The binder covers a mixed surface of acidic, aliphatic and aromatic side chains, mostly in loops, on U1-hexatoxin-Iw1e from the spider Illawarra wisharti.

The target sequence is: EQCGDKVCGEGTCCSEFPVVHCRELGIVDDLCMSPGETTDSGRYLFFCPCETGLRCDKNDWTCKQDSS

The starting binder is an antibody Fv: VH: QVQLVESGGGVVRPGRSLRLSCAASGFTFSEYAMNWVRQAPGKGLEWVAYISLGSRRMYYRDSVKGRFTISRDDSKNTLYLQMNSLRTEDTAVYYCARKAKGLDPYGKPLRGLDVWGLGTTVTVSS VL: DIVMTQSPLSLSVTPGEPASISCRSSQSLQVSEEMLLLDWYLQKPGHSPQLLIYLASNRFSGVPDRFSGSGSGTEYTLKISRVEAEDVGVYYCMQDFDIPLTFGQGTKLEIK

The predicted pose of the binder on its target:
Amino acid sequence: EQCGDKVCGEGTCCSEFPVVHCRELGIVDDLCMSPGETTDSGRYLFFCPCETGLRCDKNDWTCKQDSS
Amino acid sequence: QVQLVESGGGVVRPGRSLRLSCAASGFTFSEYAMNWVRQAPGKGLEWVAYISLGSRRMYYRDSVKGRFTISRDDSKNTLYLQMNSLRTEDTAVYYCARKAKGLDPYGKPLRGLDVWGLGTTVTVSS
Amino acid sequence: DIVMTQSPLSLSVTPGEPASISCRSSQSLQVSEEMLLLDWYLQKPGHSPQLLIYLASNRFSGVPDRFSGSGSGTEYTLKISRVEAEDVGVYYCMQDFDIPLTFGQGTKLEIK
Repeated sequence: EQCGDKVCGEGTCCSEFPVVHCRELGIVDDLCMSPGETTDSGRYLFFCPCETGLRCDKNDWTCKQDSS
Repeated sequence: QVQLVESGGGVVRPGRSLRLSCAASGFTFSEYAMNWVRQAPGKGLEWVAYISLGSRRMYYRDSVKGRFTISRDDSKNTLYLQMNSLRTEDTAVYYCARKAKGLDPYGKPLRGLDVWGLGTTVTVSS
Repeated sequence: DIVMTQSPLSLSVTPGEPASISCRSSQSLQVSEEMLLLDWYLQKPGHSPQLLIYLASNRFSGVPDRFSGSGSGTEYTLKISRVEAEDVGVYYCMQDFDIPLTFGQGTKLEIK
């Protein structure tokens, strides 16, 4: 994924704040965004979505295991 | 009863090492991220280190990176802080603190450092 | 690092009167309308810190309703509607937005 002058690799997403940079995907209990909840530029504003196999729980905004 | 109890503090000379322990009881320790927070005599609170569930991610304040190592043993319900190359500015009371998670009784997200230990004192002096 | 600045640093209050403590952050702590990543802690004399308020305005279990939190963006306030003797101690704000977690300098509250 293109992210300013960089390409974000596996396990990261492009985040805008505080500056455009690659940020790690959420692991269990990290604050998260839902996949595709990006700005108009296609970047995540603050936090990344969760890593593959986890979901972002809308009730407390943290990553949970799928089998939860 | 949810409880955290630190131990391992003491008086040491600069350059020496100490290992702090934090014994957890009354909750499922393995399900919580944990922190160390310190307080120099007469000073404010200062975050030191964080460890995630499963020891997947560890973060440190810049002034302790490379010298301090946070770890956990979930089978023993114990959090650790290995402090190497101690300096006089590391003198403080060290608290372990649990990161809250889940929902409060009103269904709102619970956050913050909701359980703190009693603290253990580290004094680094020549 | 996100710098947290409290004011005043010391506060002397007559029992039964209100108190107000401000906390300013060097960048916004507000992710959304509901997600304001700012906590308040009280450290009573001789004790460990205790959580008072999380997410800027939510009282932690057992915290009296005379404590209230508010704010948005970079500016947050803790209010005590009627100060009691047991409220004596040092109050800290802390941001829970980004690593390193950072505290304000503390506000010492005393009874006049």

Residues are numbered sequentially along each chain, not by an antibody convention. All structures and binding effects here are inferred by computation, and none is measured. Each candidate is built on and compared with the template, the best design so far.

What happens with arginine in place of heavy-chain Leu53, alanine in place of Arg56, methionine in place of Pro109 and isoleucine in place of Leu110, all on that chain? Leu53 touches target Asp29, Arg56 meets target Ile27 and Glu51, and Pro109 rests on target Asp60 and Trp61, while Leu110 has no stable partner. Predicted binding is far weaker. No reliable pose emerges, and the blame cannot be assigned to any one substitution.

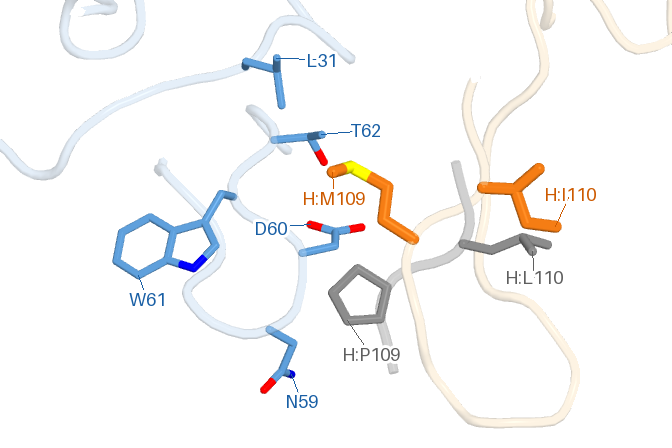
Heavy-chain methionine 109 and isoleucine 110 replace proline and leucine near target Asp60 and Trp61, with old side chains gray, new ones orange and target residues blue. These views use one predicted model apiece and draw its polar contacts as dashes; the text goes by what most predictions agree on, which may be fewer bonds.

What if the same substitutions at heavy-chain Arg56 and Pro109 come with asparagine in place of light-chain Glu34 and valine in place of light-chain Leu101? Glu34 lies against target Trp61, and Leu101 makes no lasting contact. Computed binding again goes down sharply, and the binder cannot be placed with confidence. The shared heavy-chain substitutions are natural suspects, but neither candidate isolates them.

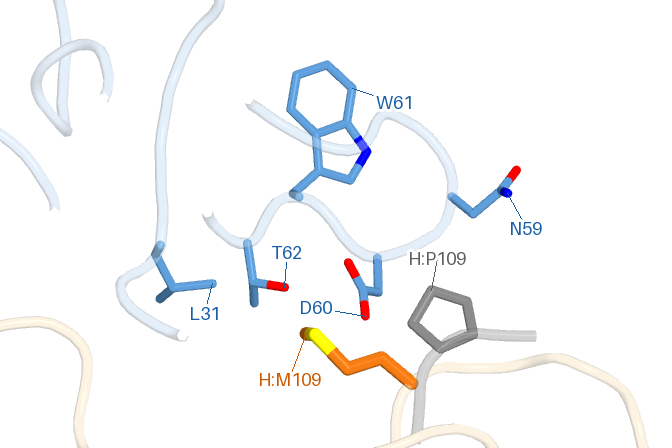
Methionine replaces heavy-chain Pro109 near target Asn59, Asp60 and Trp61.

How does proline fare in place of light-chain Leu101, which does not steadily touch the target? It is predicted to be harmless, and the template stays. Proline makes no regular contact either. Elsewhere, the salt bridge to target Asp29 passes from heavy-chain Lys99 to heavy-chain Lys101, among other small shifts. The position probably tolerates proline because it lies off the contact surface.

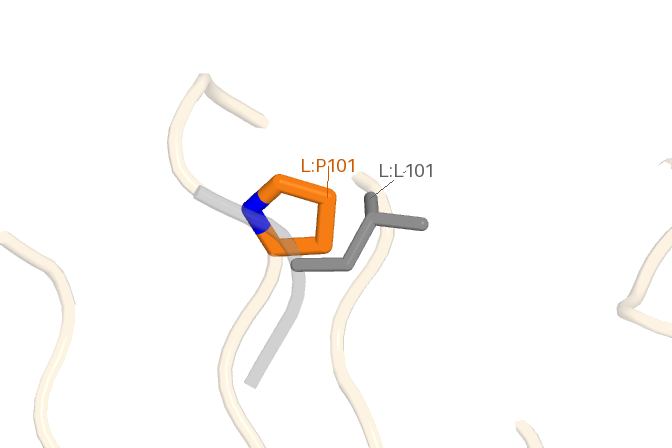
Proline replaces light-chain Leu101, with no target residue near enough to draw.

What follows from aspartate and leucine in place of heavy-chain Leu103 and Arg111, plus tryptophan and valine in place of light-chain Glu34 and Leu37? The heavy-chain pair touch target Asn59 and Leu31 respectively, Glu34 meets target Trp61, and Leu37 sits against target Leu31 and Phe47. The set is predicted to be very harmful. It yields no dependable pose, so poorer packing around target Leu31 is only one possible cause.

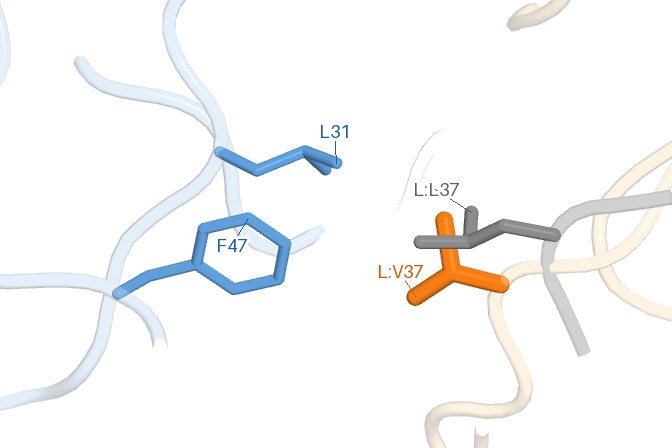
Valine replaces light-chain Leu37 beside target Leu31 and Phe47.

What does histidine do in place of heavy-chain Arg56? This CDR-H2 arginine lies along target Ile27 and forms a salt bridge with target Glu51. The candidate is predicted to bind far more weakly. Its contacts are too uncertain to read, but histidine is shorter and usually uncharged, so it is probably a poor partner for the glutamate.

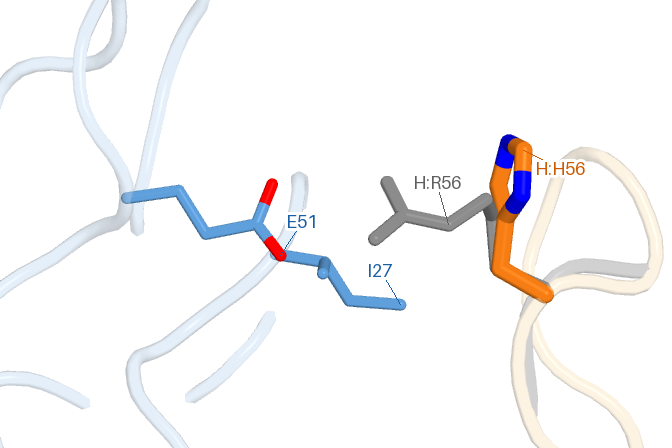
Histidine replaces heavy-chain Arg56 near target Ile27 and Glu51.

What about isoleucine in place of light-chain Val31, which sits in CDR-L1 against target Phe46 and Phe47? Predicted binding is weaker. Isoleucine keeps target Phe47 but trades Phe46 for Trp61, and the heavy-chain contacts around target Asp29 rearrange. The extra carbon may fit poorly against the rings and nudge the whole binder.

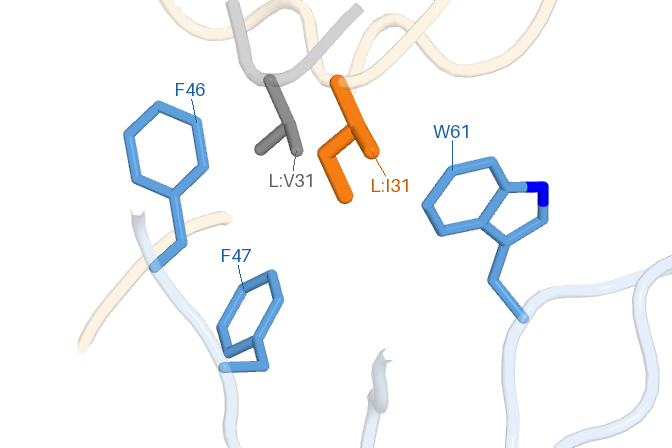
Isoleucine replaces light-chain Val31 among target Phe46, Phe47 and Trp61.

How does methionine compare in place of light-chain Phe97, a CDR-L3 residue resting on target Phe17 and Phe46? Computed binding goes up, and this candidate becomes the template. Methionine keeps the same partners, while light-chain Asp98 takes over from light-chain Gln27 against target Phe17. A flexible hydrophobic chain may settle more easily between the rings, though the contacts alone do not explain the gain.

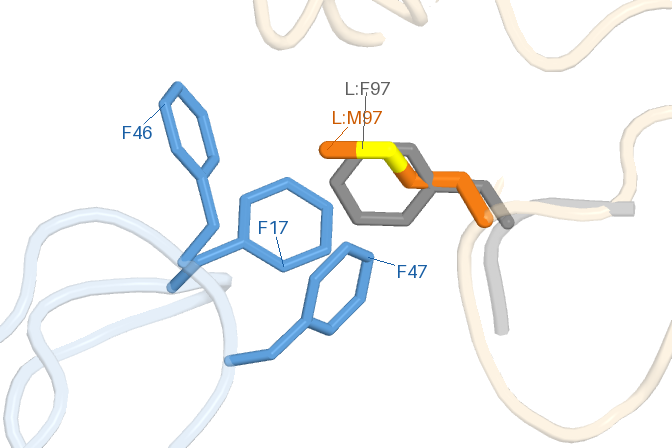
Methionine replaces light-chain Phe97 near target Phe17, Phe46 and Phe47.

What results from isoleucine in place of heavy-chain Leu53, with aspartate, phenylalanine and histidine in place of light-chain Glu34, Met97 and Ile99? Leu53 touches target Asp29, Glu34 target Trp61, and Met97 target Phe17 and Phe46, while Ile99 has no regular partner. The candidate is slightly superior by the score, and all four substitutions are carried forward, including the return to phenylalanine. Ile53 keeps the contact with target Asp29, Phe97 now also reaches target Phe47, and neither Asp34 nor His99 steadily engages the target. Light-chain Gln27 gains target Pro18. Broader hydrophobic packing may help, but no single substitution can take the credit.

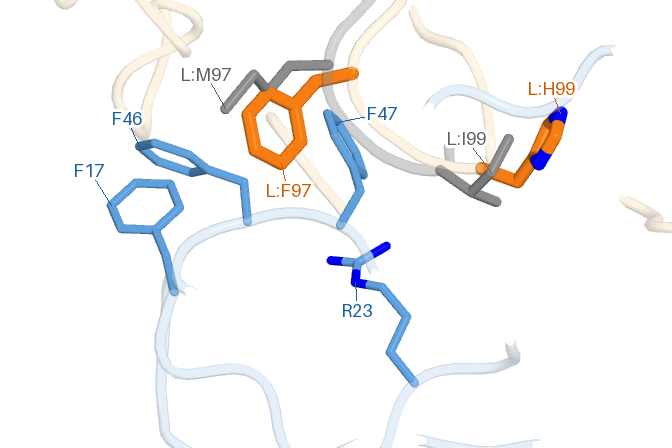
Phenylalanine and histidine replace light-chain Met97 and Ile99 near target Phe17, Arg23, Phe46 and Phe47.

What if phenylalanine and tryptophan stand in place of heavy-chain Arg56 and Arg57, and tryptophan and methionine in place of light-chain Ser28 and Phe97? The arginines cover target Ile27 and between them pair with target Glu51, Glu24 and Asp30. Ser28 grazes target Phe17, and Phe97 meets target Phe17, Phe46 and Phe47. Predicted binding is much weaker, with no trustworthy pose. Removing positive charge opposite an acidic patch is a plausible cause, although the substitutions cannot be separated here.

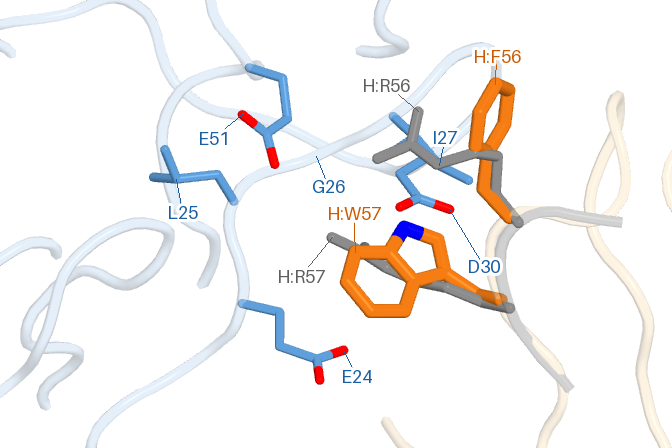
Phenylalanine and tryptophan replace heavy-chain Arg56 and Arg57 near target Glu24, Ile27, Asp30 and Glu51.

What is the effect of asparagine in place of heavy-chain Arg57 alone? The arginine lies against target Glu24 and Ile27, forms salt bridges with Glu24 and Asp30, and hydrogen-bonds to the backbone of target Leu25. Computed binding goes down steeply, and the pose becomes uncertain. Asparagine can donate hydrogen bonds, but it lacks the reach and charge that this site appears to need.

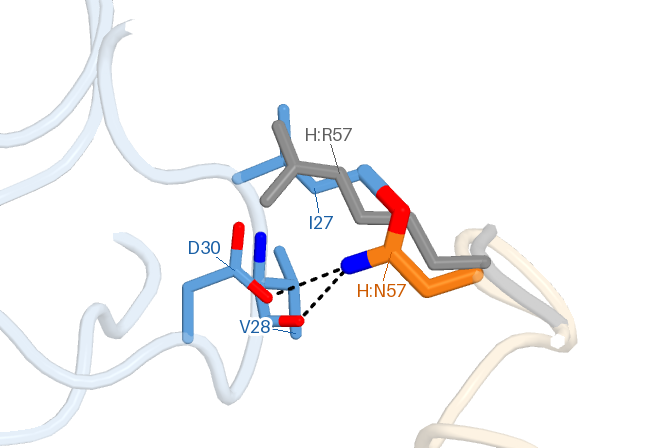
Asparagine replaces heavy-chain Arg57 near target Ile27, Val28 and Asp30, with the old binder laid onto the new pose.

How do threonine, arginine, asparagine and lysine fare in place of heavy-chain Ser52, Ile53, Lys101 and Leu103? Ser52 brushes target Ile27, Ile53 and Lys101 touch target Asp29, and Leu103 rests on target Asn59 and Asp60. The candidate is far inferior by the score. Arg53 gains a salt bridge with target Asp29, but Asn101 disengages, Lys103 only skims target Asn59, and Thr52 remains marginal. The binder shifts, gaining light-chain contacts with target Trp61, while heavy-chain Tyr59, Lys99 and Arg111 lose their interactions with target Glu24, Asp29 and Leu31 respectively. The new charge pair seems unable to repay these losses.

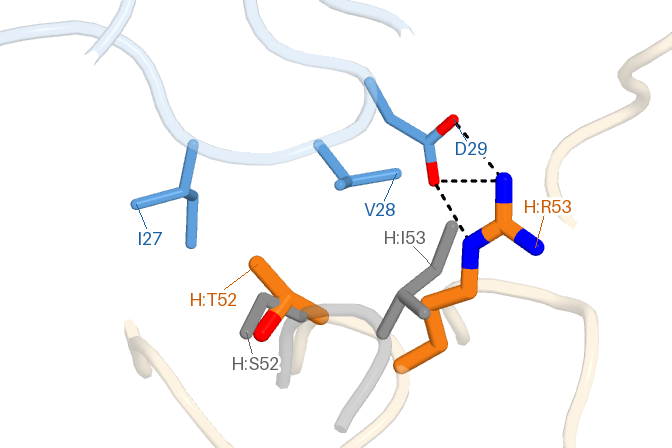
Arginine and threonine replace heavy-chain Ile53 and Ser52 near target Ile27, Val28 and Asp29.

What does glutamine do in place of heavy-chain Ile53, which leans on target Asp29? Predicted binding is about the same, so the template keeps isoleucine. Glutamine hydrogen-bonds to that aspartate, whose salt bridge moves from heavy-chain Lys99 to heavy-chain Lys101. The new bond may only offset the cost of taking polar groups out of water.

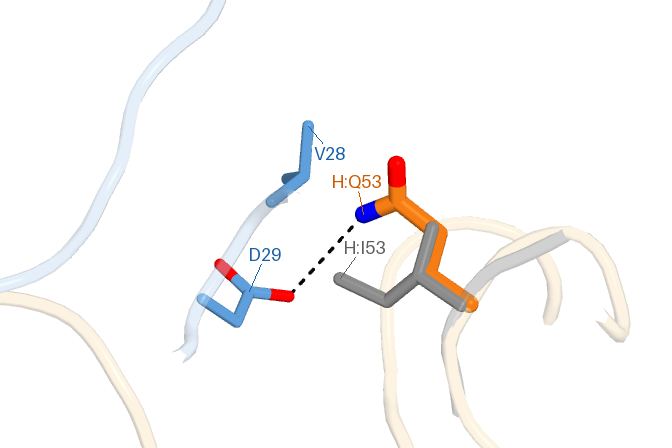
Glutamine replaces heavy-chain Ile53 beside target Val28 and Asp29.

What about arginine in place of heavy-chain Pro109, which in this template touches target Asp60? The substitution is predicted to be slightly harmful. Arginine lies against the aspartate without forming a salt bridge, heavy-chain Lys99 loses its bridge to target Asp29, and heavy-chain Leu103 leaves target Asn59. Proline's rigidity may help hold CDR-H3 in shape.

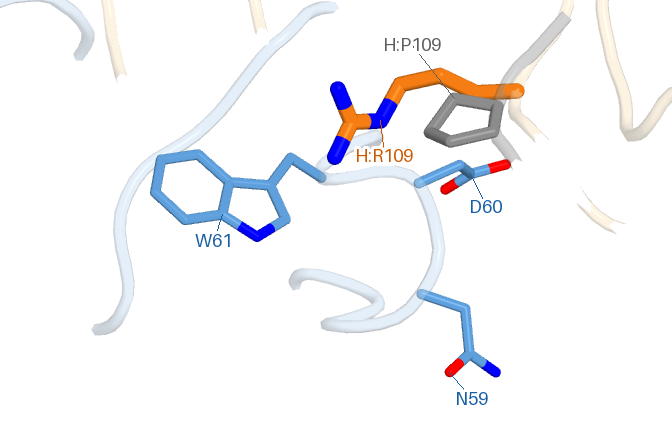
Arginine replaces heavy-chain Pro109 near target Asn59, Asp60 and Trp61.

How does tryptophan fare on its own in place of light-chain Ser28, which only just reaches target Phe17? The candidate is predicted to bind slightly more tightly and becomes the template. Tryptophan settles against the phenylalanine with other contacts unchanged, probably burying more of its ring. The earlier loss in a candidate carrying this tryptophan therefore more likely came from the accompanying substitutions.

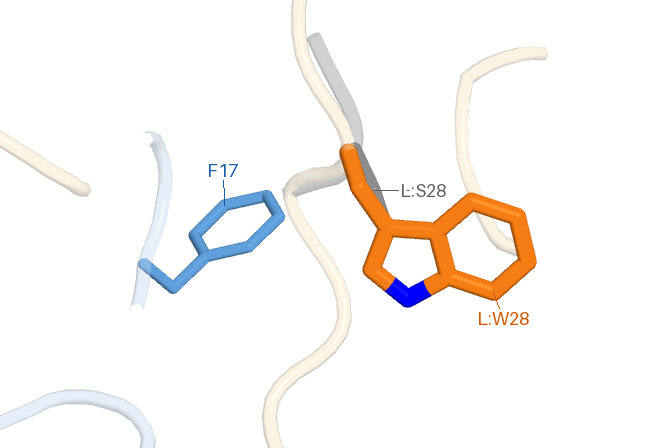
Tryptophan replaces light-chain Ser28 beside target Phe17.

What happens with alanine alone in place of heavy-chain Arg56, still the partner of target Ile27 and Glu51? Computed binding goes down. Alanine scarcely reaches the isoleucine and cannot pair with the glutamate, which heavy-chain Arg57 picks up. That compensation may be why the loss is smaller than with histidine, though the templates also differ.

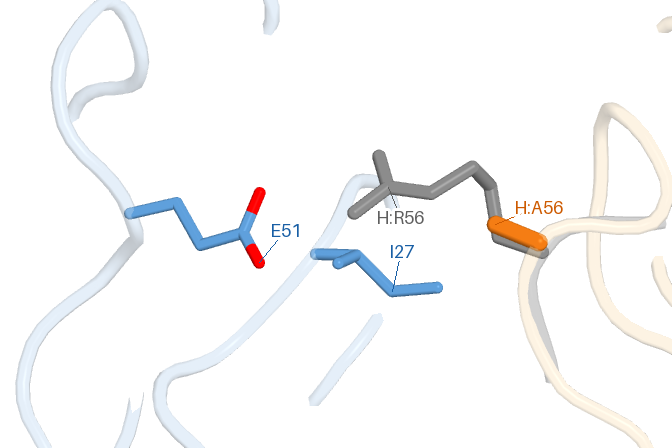
Alanine replaces heavy-chain Arg56 near target Ile27 and Glu51.

The best design overall has isoleucine in place of heavy-chain Leu53, and tryptophan, aspartate and histidine in place of light-chain Ser28, Glu34 and Ile99. It is far superior to the starting design by the score, and its interface is predicted with moderate confidence.

Its sequence is: VH: QVQLVESGGGVVRPGRSLRLSCAASGFTFSEYAMNWVRQAPGKGLEWVAYISIGSRRMYYRDSVKGRFTISRDDSKNTLYLQMNSLRTEDTAVYYCARKAKGLDPYGKPLRGLDVWGLGTTVTVSS VL: DIVMTQSPLSLSVTPGEPASISCRSSQWLQVSEDMLLLDWYLQKPGHSPQLLIYLASNRFSGVPDRFSGSGSGTEYTLKISRVEAEDVGVYYCMQDFDHPLTFGQGTKLEIK

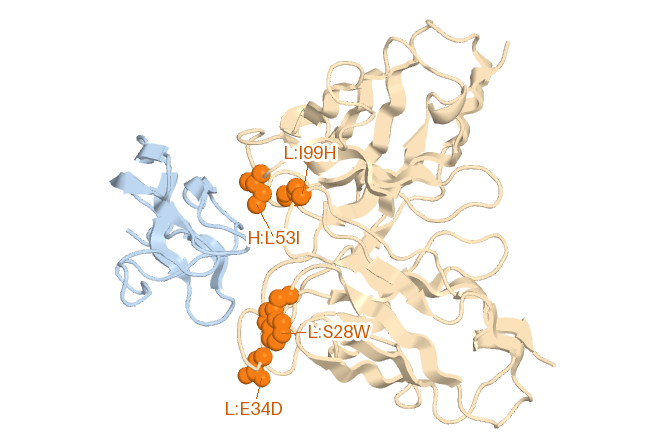
The whole final complex shows the target in pale blue and the binder in pale orange, with side chains that differ from the start as orange spheres.

The predictions favor a binder that brings positive charge to the target's acidic stretch and hydrophobic side chains to its aromatic rings. The clearest preference is for long, cationic side chains at heavy-chain 56 and 57, where arginines cover target Ile27 and pair with target Glu24, Asp30 and Glu51. Heavy-chain Lys99 and Lys101 meet target Asp29, beside which heavy-chain 53 accepts isoleucine or glutamine about equally. Heavy-chain Leu103, Pro109 and Arg111 supply packing against target Asn59, Asp60 and Leu31.

On the light chain, the predictions favor valine at 31 against target Phe46 and Phe47, phenylalanine or methionine at 97 against target Phe17 and Phe46, and, modestly, tryptophan at 28 against target Phe17. Light-chain Met35 and Leu37 extend this cover to target Trp61 and Leu31. The predictions argue against short or neutral replacements for the CDR-H2 arginines, extra bulk at light-chain 31, and adding a positive charge merely because an acidic residue lies nearby.